Designing a nanobody against an Elizabethkingia GLPGLI family protein

An asparagine projects from a helix of our target, a GLPGLI family protein from Elizabethkingia, offering hydrogen bonds between greasy methionine and valine neighbors. The starting nanobody is modelled over this patch.

Target sequence: MRKLIFILILSLFYSVKAQKNPVYRYVNISGHQGMTDEGNFRMMGEQNYLVILKDFEKEFKKINNGYNDYYRMYNLIGSVKKLTLYVSLIPKELVSEEDKARKEYRIFGDKRTLEVSYNLKTKKISKPKPSMILYDI

Starting nanobody: QVKLQESGGGLVQPGGSLRLSCASSVPVSSLILMGWYRQAPGKQRELVAGILDSGSTYYADSVKGRFTISRDDAKNTVFLQMNSLTTEDTAVYYCNAVWLRRGLFGLYWGQGTQVTVSS

Structure prediction before any mutation:
């Protein structure tokens, strides 16, 4: 029992080091409040990344008035041939008033959270689908 | 590795125009975003114009209607046309690019070109 718990703790510790826990920053993009990984700002350059987020919100406003009742969680992912912005849409009603005051919009493990993907090249936004935000261990 | 070389800076009177060029060592069509930043003495570097891979453009409020960013894929060059210049536009202008290669982002800067707007 103790060796298994110790091994699990070491595994979690190494997993955290290997994946480096993201540091999230509050953002307000075209009037939409949200959060994003600080790493995206460093990789892209701060103002460059803001341009990308604004471009998304400009296109997303054309769809259901931009889902105004949702907080955003933005994550820009690059693959070998593709750059995609993933946006979690978190219903504002799920966030406590205490967490709103602290600008902590993340809600984990709730299926009412939606996700869209945005293809920066084609400007296509996926149909919103239920998606839970999960912790990385 | 991306190398960026700016040109077209210089001295111009208020109300005048300049066209900046940024030549890229890689196809500009392969860049995620190219942009023009400027930095005046004692101020932070600011993005004044950007062009995304999609062709979408961005302009800072201070330059909207006066500046135009464009790209020419055949010349591997991005341009900044600057019209109706004022002394507030005096700065070093830097070309910037974001490149995605093998799943990794690279952020690249040119060395800058001076723009001086003075009577």
């Amino acid at each position: 029992m103790r060796k298994l718990i110790f091994i699990l703790i070491l595994s979690l510790f190494y997993s955290v080091k290997a994946q480096k826990n993201p540091v999230y920053r509050y953002v307000n993009i075209s009037g939409h409040q949200g959060m994003t990984d600080e790493g995206n700002f460093r990789m892209m350059g701060e103002q460059n990344y803001l341009v990308i987020l604004k471009d998304f919100e400009k296109e997303f406003k054309k769809i259901n008035n931009g889902y105004n009742d949702y907080y955003r969680m933005y994550n820009l992912i690059g693959s070998v041939k593709k750059l995609t912005l993933y946006v979690s849409l978190i219903p504002k009603e799920l966030v406590s008033e205490e967490d709103k005051a602290r600008k902590e919009y993340r809600i984990f493990g709730d299926k009412r959270t939606l996700e869209v993907s945005y293809n920066l090249k084609t400007k296509k936004i996926s149909k919103p689908k239920p998606s839970m935000i999960l912790y990385d261990i | 590795q991306v190398k960026l070389q700016e040109s077209g800076g210089g001295l111009v009177q208020p109300g005048g125009s300049l066209r900046l060029s940024c030549a890229s060592s890689v196809p500009v069509s392969s860049l995620i975003l190219m942009g023009w930043y400027r930095q005046a003495p004692g101020k932070q570097r600011e993005l004044v114009a950007g062009i995304l891979d999609s062709g979408s453009t961005y302009y800072a409020d201070s330059v909207k209607g006066r500046f135009t960013i464009s790209r020419d894929d055949a010349k591997n060059t991005v341009f900044l046309q600057m019209n109706s210049l004022t002394t507030e536009d005096t700065a070093v202008y830097y070309c910037n690019a974001v490149w995605l290669r093998r799943g990794l982002f690279g952020l690249y800067w040119g060395q800058g070109t001076q723009v001086t707007v003075s009577s």

Every structure and outcome here comes from computation, with nothing measured at the bench. Numbering runs sequentially along each chain, without an antibody scheme. All mutations are made in the working design, meaning the best nanobody so far.

1. When I32V/S54Y/S56K/Y58F is introduced into the starting nanobody, predicted binding is greatly weakened. The original residues, in CDR1 and CDR2, pack against the target's Val51, Leu83, Lys121 and Lys123, and binder Ser56 hydrogen-bonds to target Asp55 and Lys123. The variant cannot be placed reliably, so the cause stays unclear.

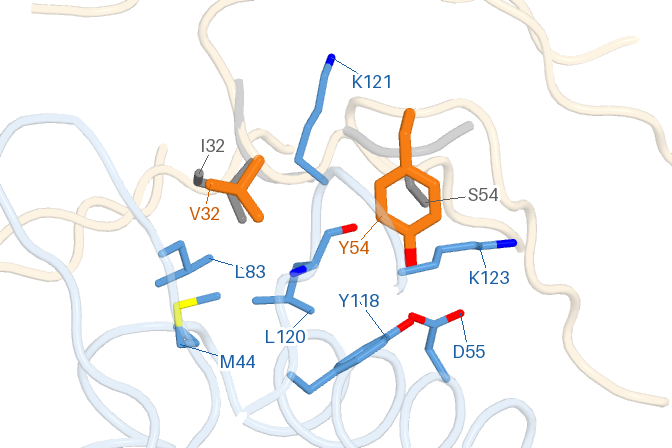
S54Y and I32V overlaid on the earlier pose, with old side chains gray, new ones orange, and target residues including Leu83, Lys121 and Lys123 blue. Each close-up shows one of several predicted models, with close polar atoms joined by dashes; the text follows the consensus of the predictions, so the two can differ.

2. For D53W/S56E/V98F/F105T, the computed result is a large loss of binding. The mutations remove binder Asp53's salt bridge to target Lys121 and the CDR3 ring lying against target Met43, Met44 and Leu83. Either could matter, but no dependable complex emerges.

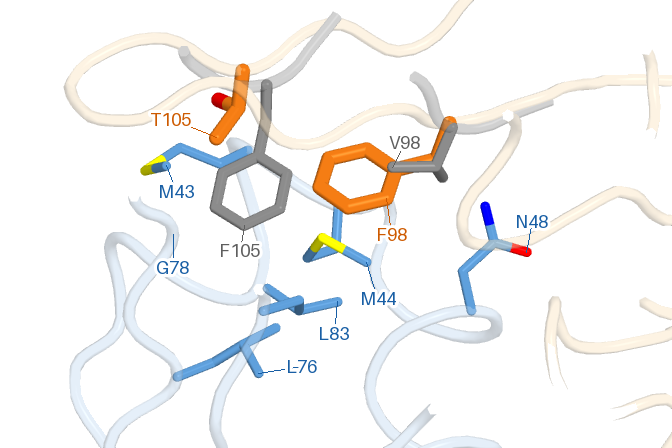
F105T and V98F overlaid on the earlier pose, near target Met43, Met44 and Leu83.

3. The short version for L33A/S54E/V98T: likely much worse binding. Binder Leu33 and Val98 normally flank target Asn48, also reaching Val51 and Met44 respectively. Smaller or more polar replacements may strip away that cover, though their placement is uncertain.

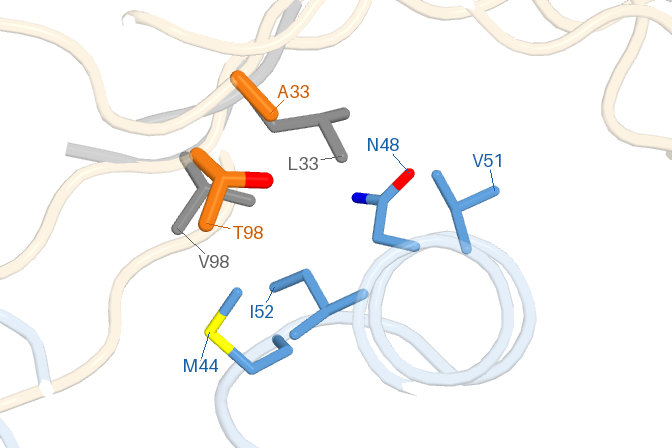
V98T and L33A superimposed on the earlier pose, with target Met44, Asn48 and Val51.

4. Predicted binding for I32F/N96Y/V98Y/G103T seems far weaker than for the working design. In CDR3, Asn96 hydrogen-bonds to target Asn48, with binder Val98 packed alongside. Tyrosines might crowd this spot, but there is no trustworthy structure to check.

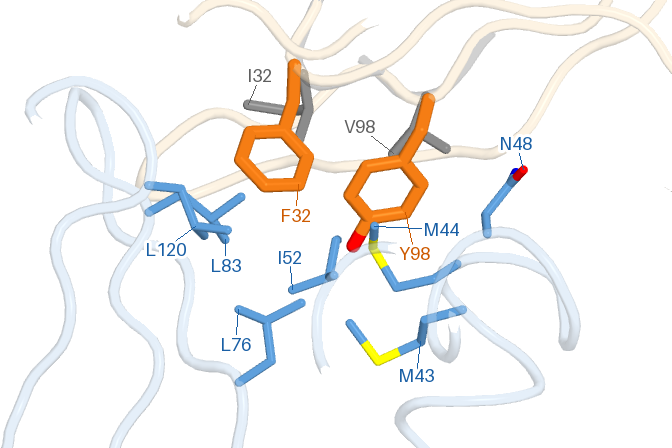
V98Y and I32F laid onto the earlier pose, with target Met44, Asn48 and Leu83.

5. Introducing S56Q/V98Y/G103I/F105Q sharply weakens modelled binding and leaves the nanobody's position unresolved. Binder Val98 and Phe105 both rest on target Met44, so enlarging one and making the other polar plausibly disrupts the same hydrophobic patch.

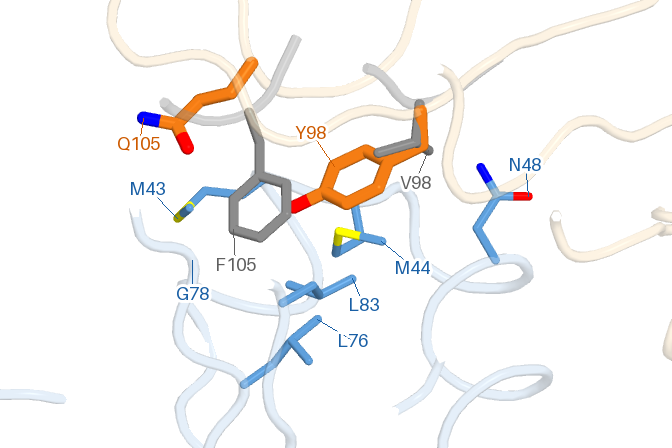
F105Q and V98Y overlaid on the earlier pose, beside target Met43, Met44 and Asn48.

6. With D53Q/S54Y/Y58F, the prediction is a large loss of binding. In CDR2, Gln53 makes no lasting contact where aspartate paired with target Lys121. Tyr54 trades the target's Lys121 and Lys123 for its Leu120, while Phe58 stays on target Val51. Letting go of the lysines may be the cost.

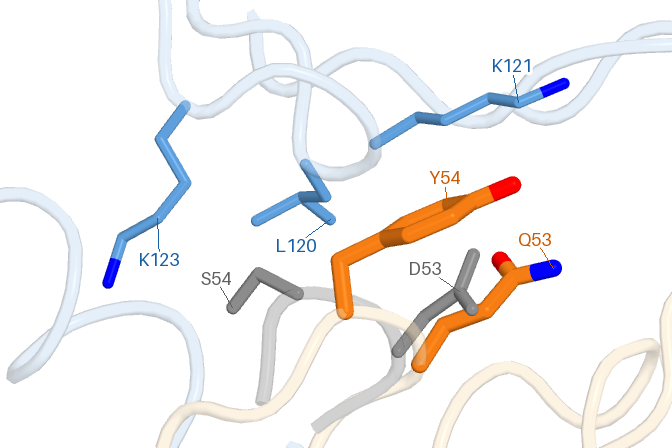
S54Y and D53Q with target Leu120, Lys121 and Lys123.

7. In brief, L33Q/D53E/F105K likely binds much worse. Polar and charged side chains replace binder Leu33, which lies on target Val51, and Phe105, which lies on the target's methionines. That looks a poor chemical match, although no reliable arrangement is predicted. The starting nanobody remains the working design.

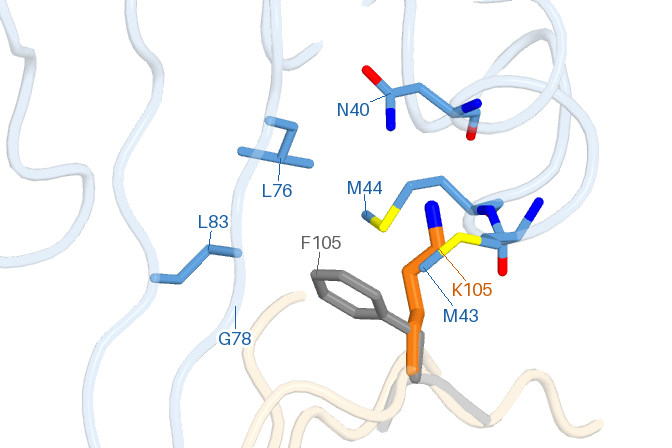
F105K superimposed on the earlier pose, with target Met43, Met44 and Leu83.

8. Predicted binding for F105P seems stronger than for the working design. This CDR3 proline keeps the target's Met43, Met44 and Leu83 but gives up its Leu76 and Gly78, while binder Leu100 shifts from target Gly78 to Lys81. The contacts alone don't explain the gain; proline may stiffen the loop in a useful shape. F105P is carried forward.

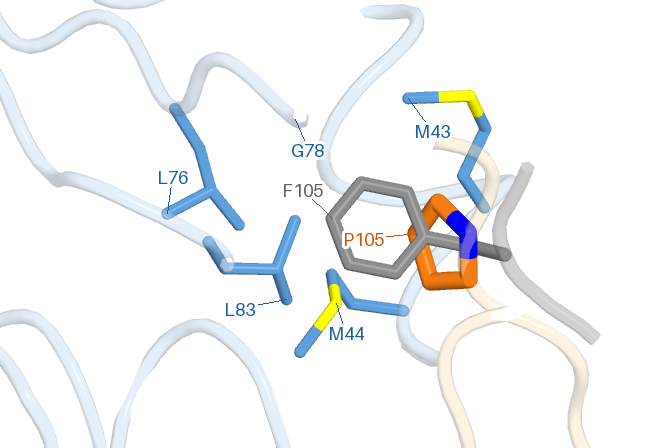
F105P with target Met43, Met44, Leu76, Gly78 and Leu83.

9. When S56R/Y58W/V98L/L104F enters the working design, computed binding drops steeply. Binder Tyr58 and Val98 sit against the target's helical surface, whereas Leu104 has no stable contact. Larger residues may not fit, but the variant has no settled pose to confirm it.

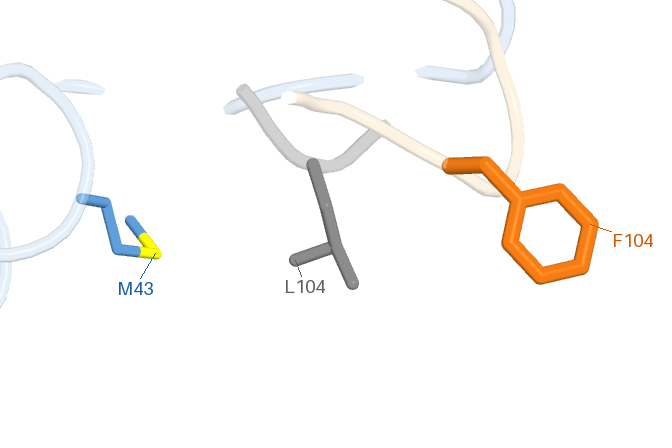
L104F laid onto the earlier pose, with target Met43.

10. For L100Y/G103L/L107R, the expected result is a large loss of binding. In CDR3, Leu100 lies along target Lys81, Lys82 and Leu83, Gly103 skims the adjoining stretch, and Leu107 covers target Met44 and Gly45. Added bulk or charge could dislodge the loop, though the new complex is too uncertain to say.

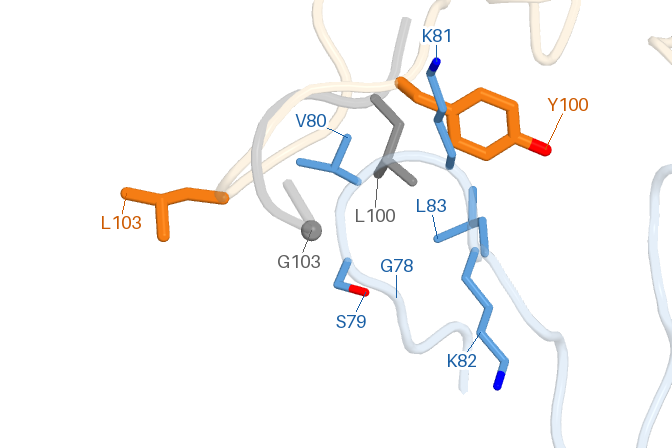
L100Y and G103L with the target stretch from Gly78 to Leu83.

11. The short version for I32V/D53I/L107Q: likely better binding. Binder Asp53 by now touches target Lys121 without a salt bridge, and isoleucine keeps that contact while adding target Leu120. Binder Val32 stays on target Leu83, and Gln107 on target Met44. The extra hydrophobic packing is a plausible contributor, but no mutation is isolated. All three are kept.

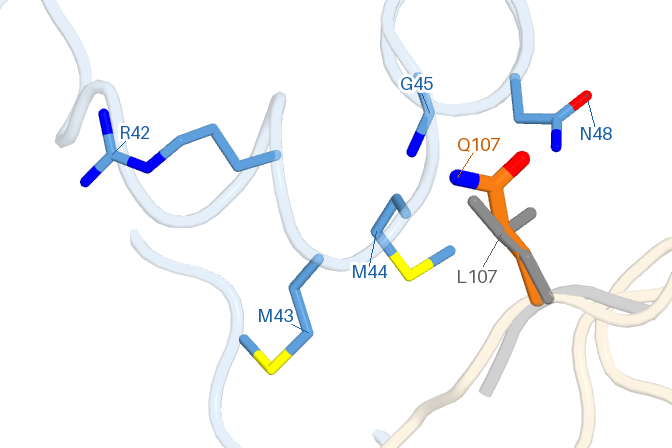
L107Q with target Met43, Met44 and Gly45.

12. Predicted binding for S56R seems level with the working design. The CDR2 serine's hydrogen bond to target Lys123 gives way to salt bridges with target Asp55 and Glu59, plus a hydrogen bond to Asp55's backbone. Arginine also approaches the target's Lys58, Lys62 and Lys123, whose repulsion may cancel the benefit. The mutation is not kept.

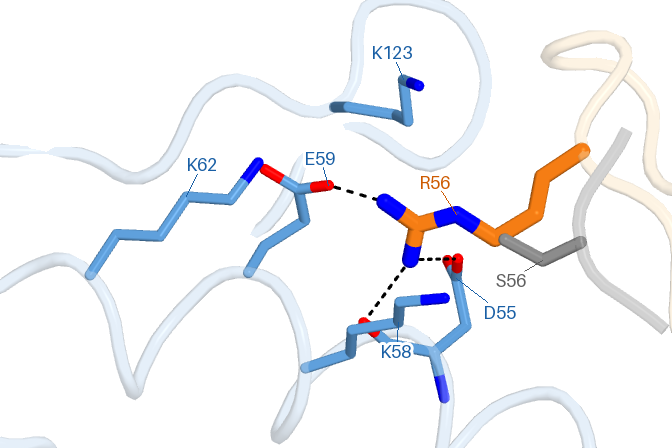
S56R with target Asp55, Lys58, Glu59, Lys62 and Lys123.

13. Introducing L33I/M34V/S56R/W99Y improves predicted binding. In CDR1, Ile33 packs against target Asn48 and Val51 as leucine did, and binder Arg56 finds the same mixed charges as in design 12. Binder positions 34 and 99 make no persistent target contact before or after. The contacts offer no clear explanation, though subtler packing or loop support could be involved. This becomes the working design.

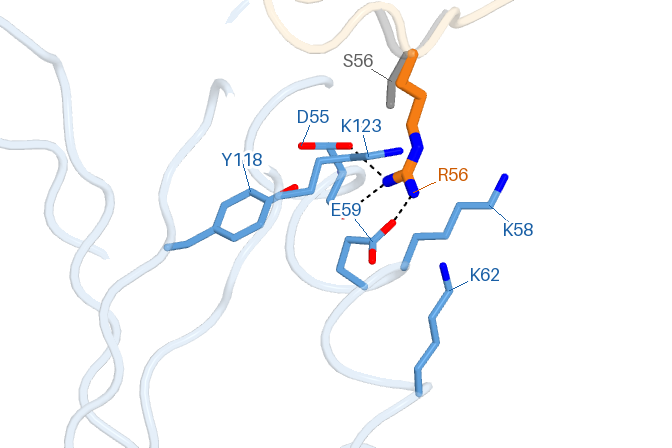
S56R with target Asp55, Glu59, Tyr118 and nearby lysines.

14. With S54D/L100D/Q107L, the computed result is a large loss of binding. Binder Asp54 gains a salt bridge to target Lys123 but leaves Lys121, and binder Asp100 hydrogen-bonds to target Leu83's backbone. Binder Leu107 holds target Met44, but Pro105 slips off it. Placing a charge against the target's greasy Leu83 may cost more than the new polar bonds repay, though the mutations are not tested separately.

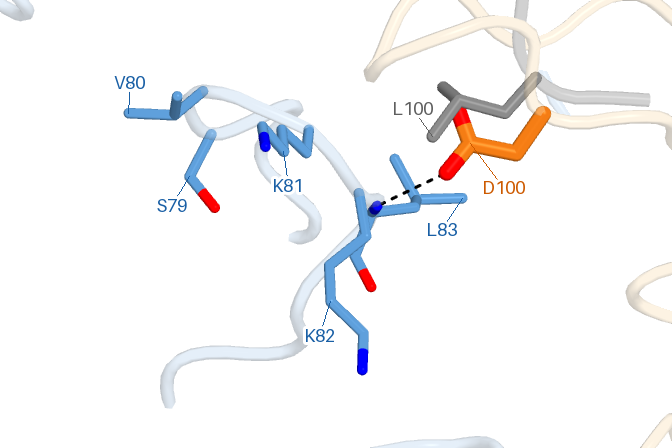
L100D with target Lys81, Lys82 and Leu83.

15. In brief, R56S likely leaves binding unchanged. Serine gives up the salt bridges, escapes the nearby positive charges and regains its hydrogen bond to target Lys123. This suggests that the gain in design 13 comes from somewhere within L33I/M34V/W99Y. The working design retains Arg56.

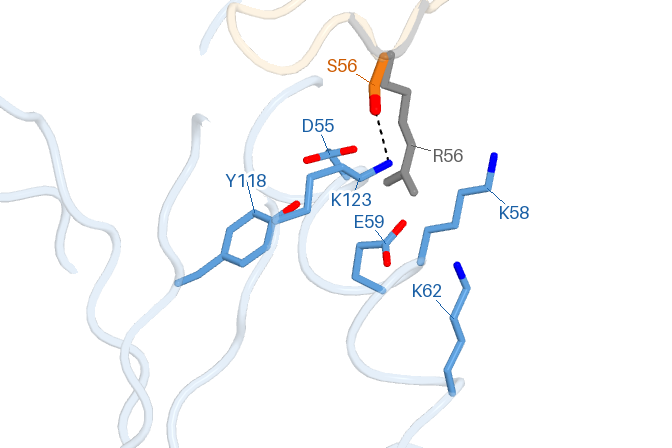
R56S with target Asp55, Glu59 and Lys123.

The best overall is design 13, predicted to bind far better than the start. It carries I32V/L33I/M34V/D53I/S56R/W99Y/F105P/L107Q.

Final nanobody: QVKLQESGGGLVQPGGSLRLSCASSVPVSSLVIVGWYRQAPGKQRELVAGILISGRTYYADSVKGRFTISRDDAKNTVFLQMNSLTTEDTAVYYCNAVYLRRGLPGQYWGQGTQVTVSS

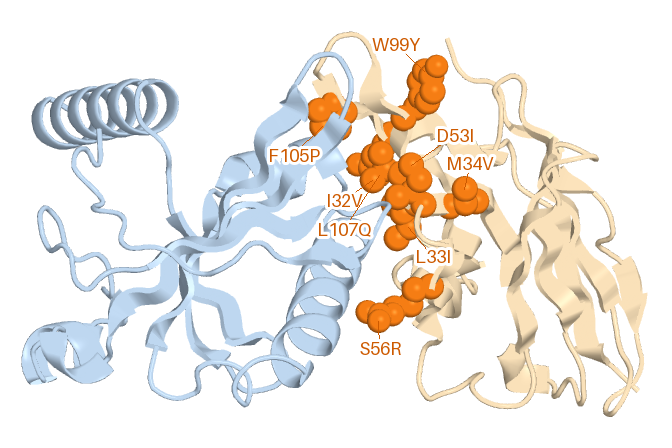
The final complex, with the target pale blue, the binder pale orange and side chains that differ from the start as orange spheres.

What does this target want? The predictions favor a polar anchor surrounded by compact hydrophobic residues. The binder's Tyr37 and Asn96 hydrogen-bond to target Asn48, and its framework Arg45 and Leu47 make backbone hydrogen bonds to target Gln47. Around them, binder Ile33 and Tyr58 cover target Val51, Val98 and Pro105 meet target Met44, and Val32 and Leu100 meet target Leu83. Binder Ile53 suits target Leu120 and Lys121, glutamine is accommodated at 107, and serine and arginine do about equally well at 56.

The predictions disfavor designs that replace the binder's Val98, Ser54 or Leu100, or put a polar side chain at 105. Those changes only appear alongside others, so each is a caution without individual proof. Avoid judging a mutation by its salt bridges alone: on this surface of mixed charges, adding them need not improve predicted binding.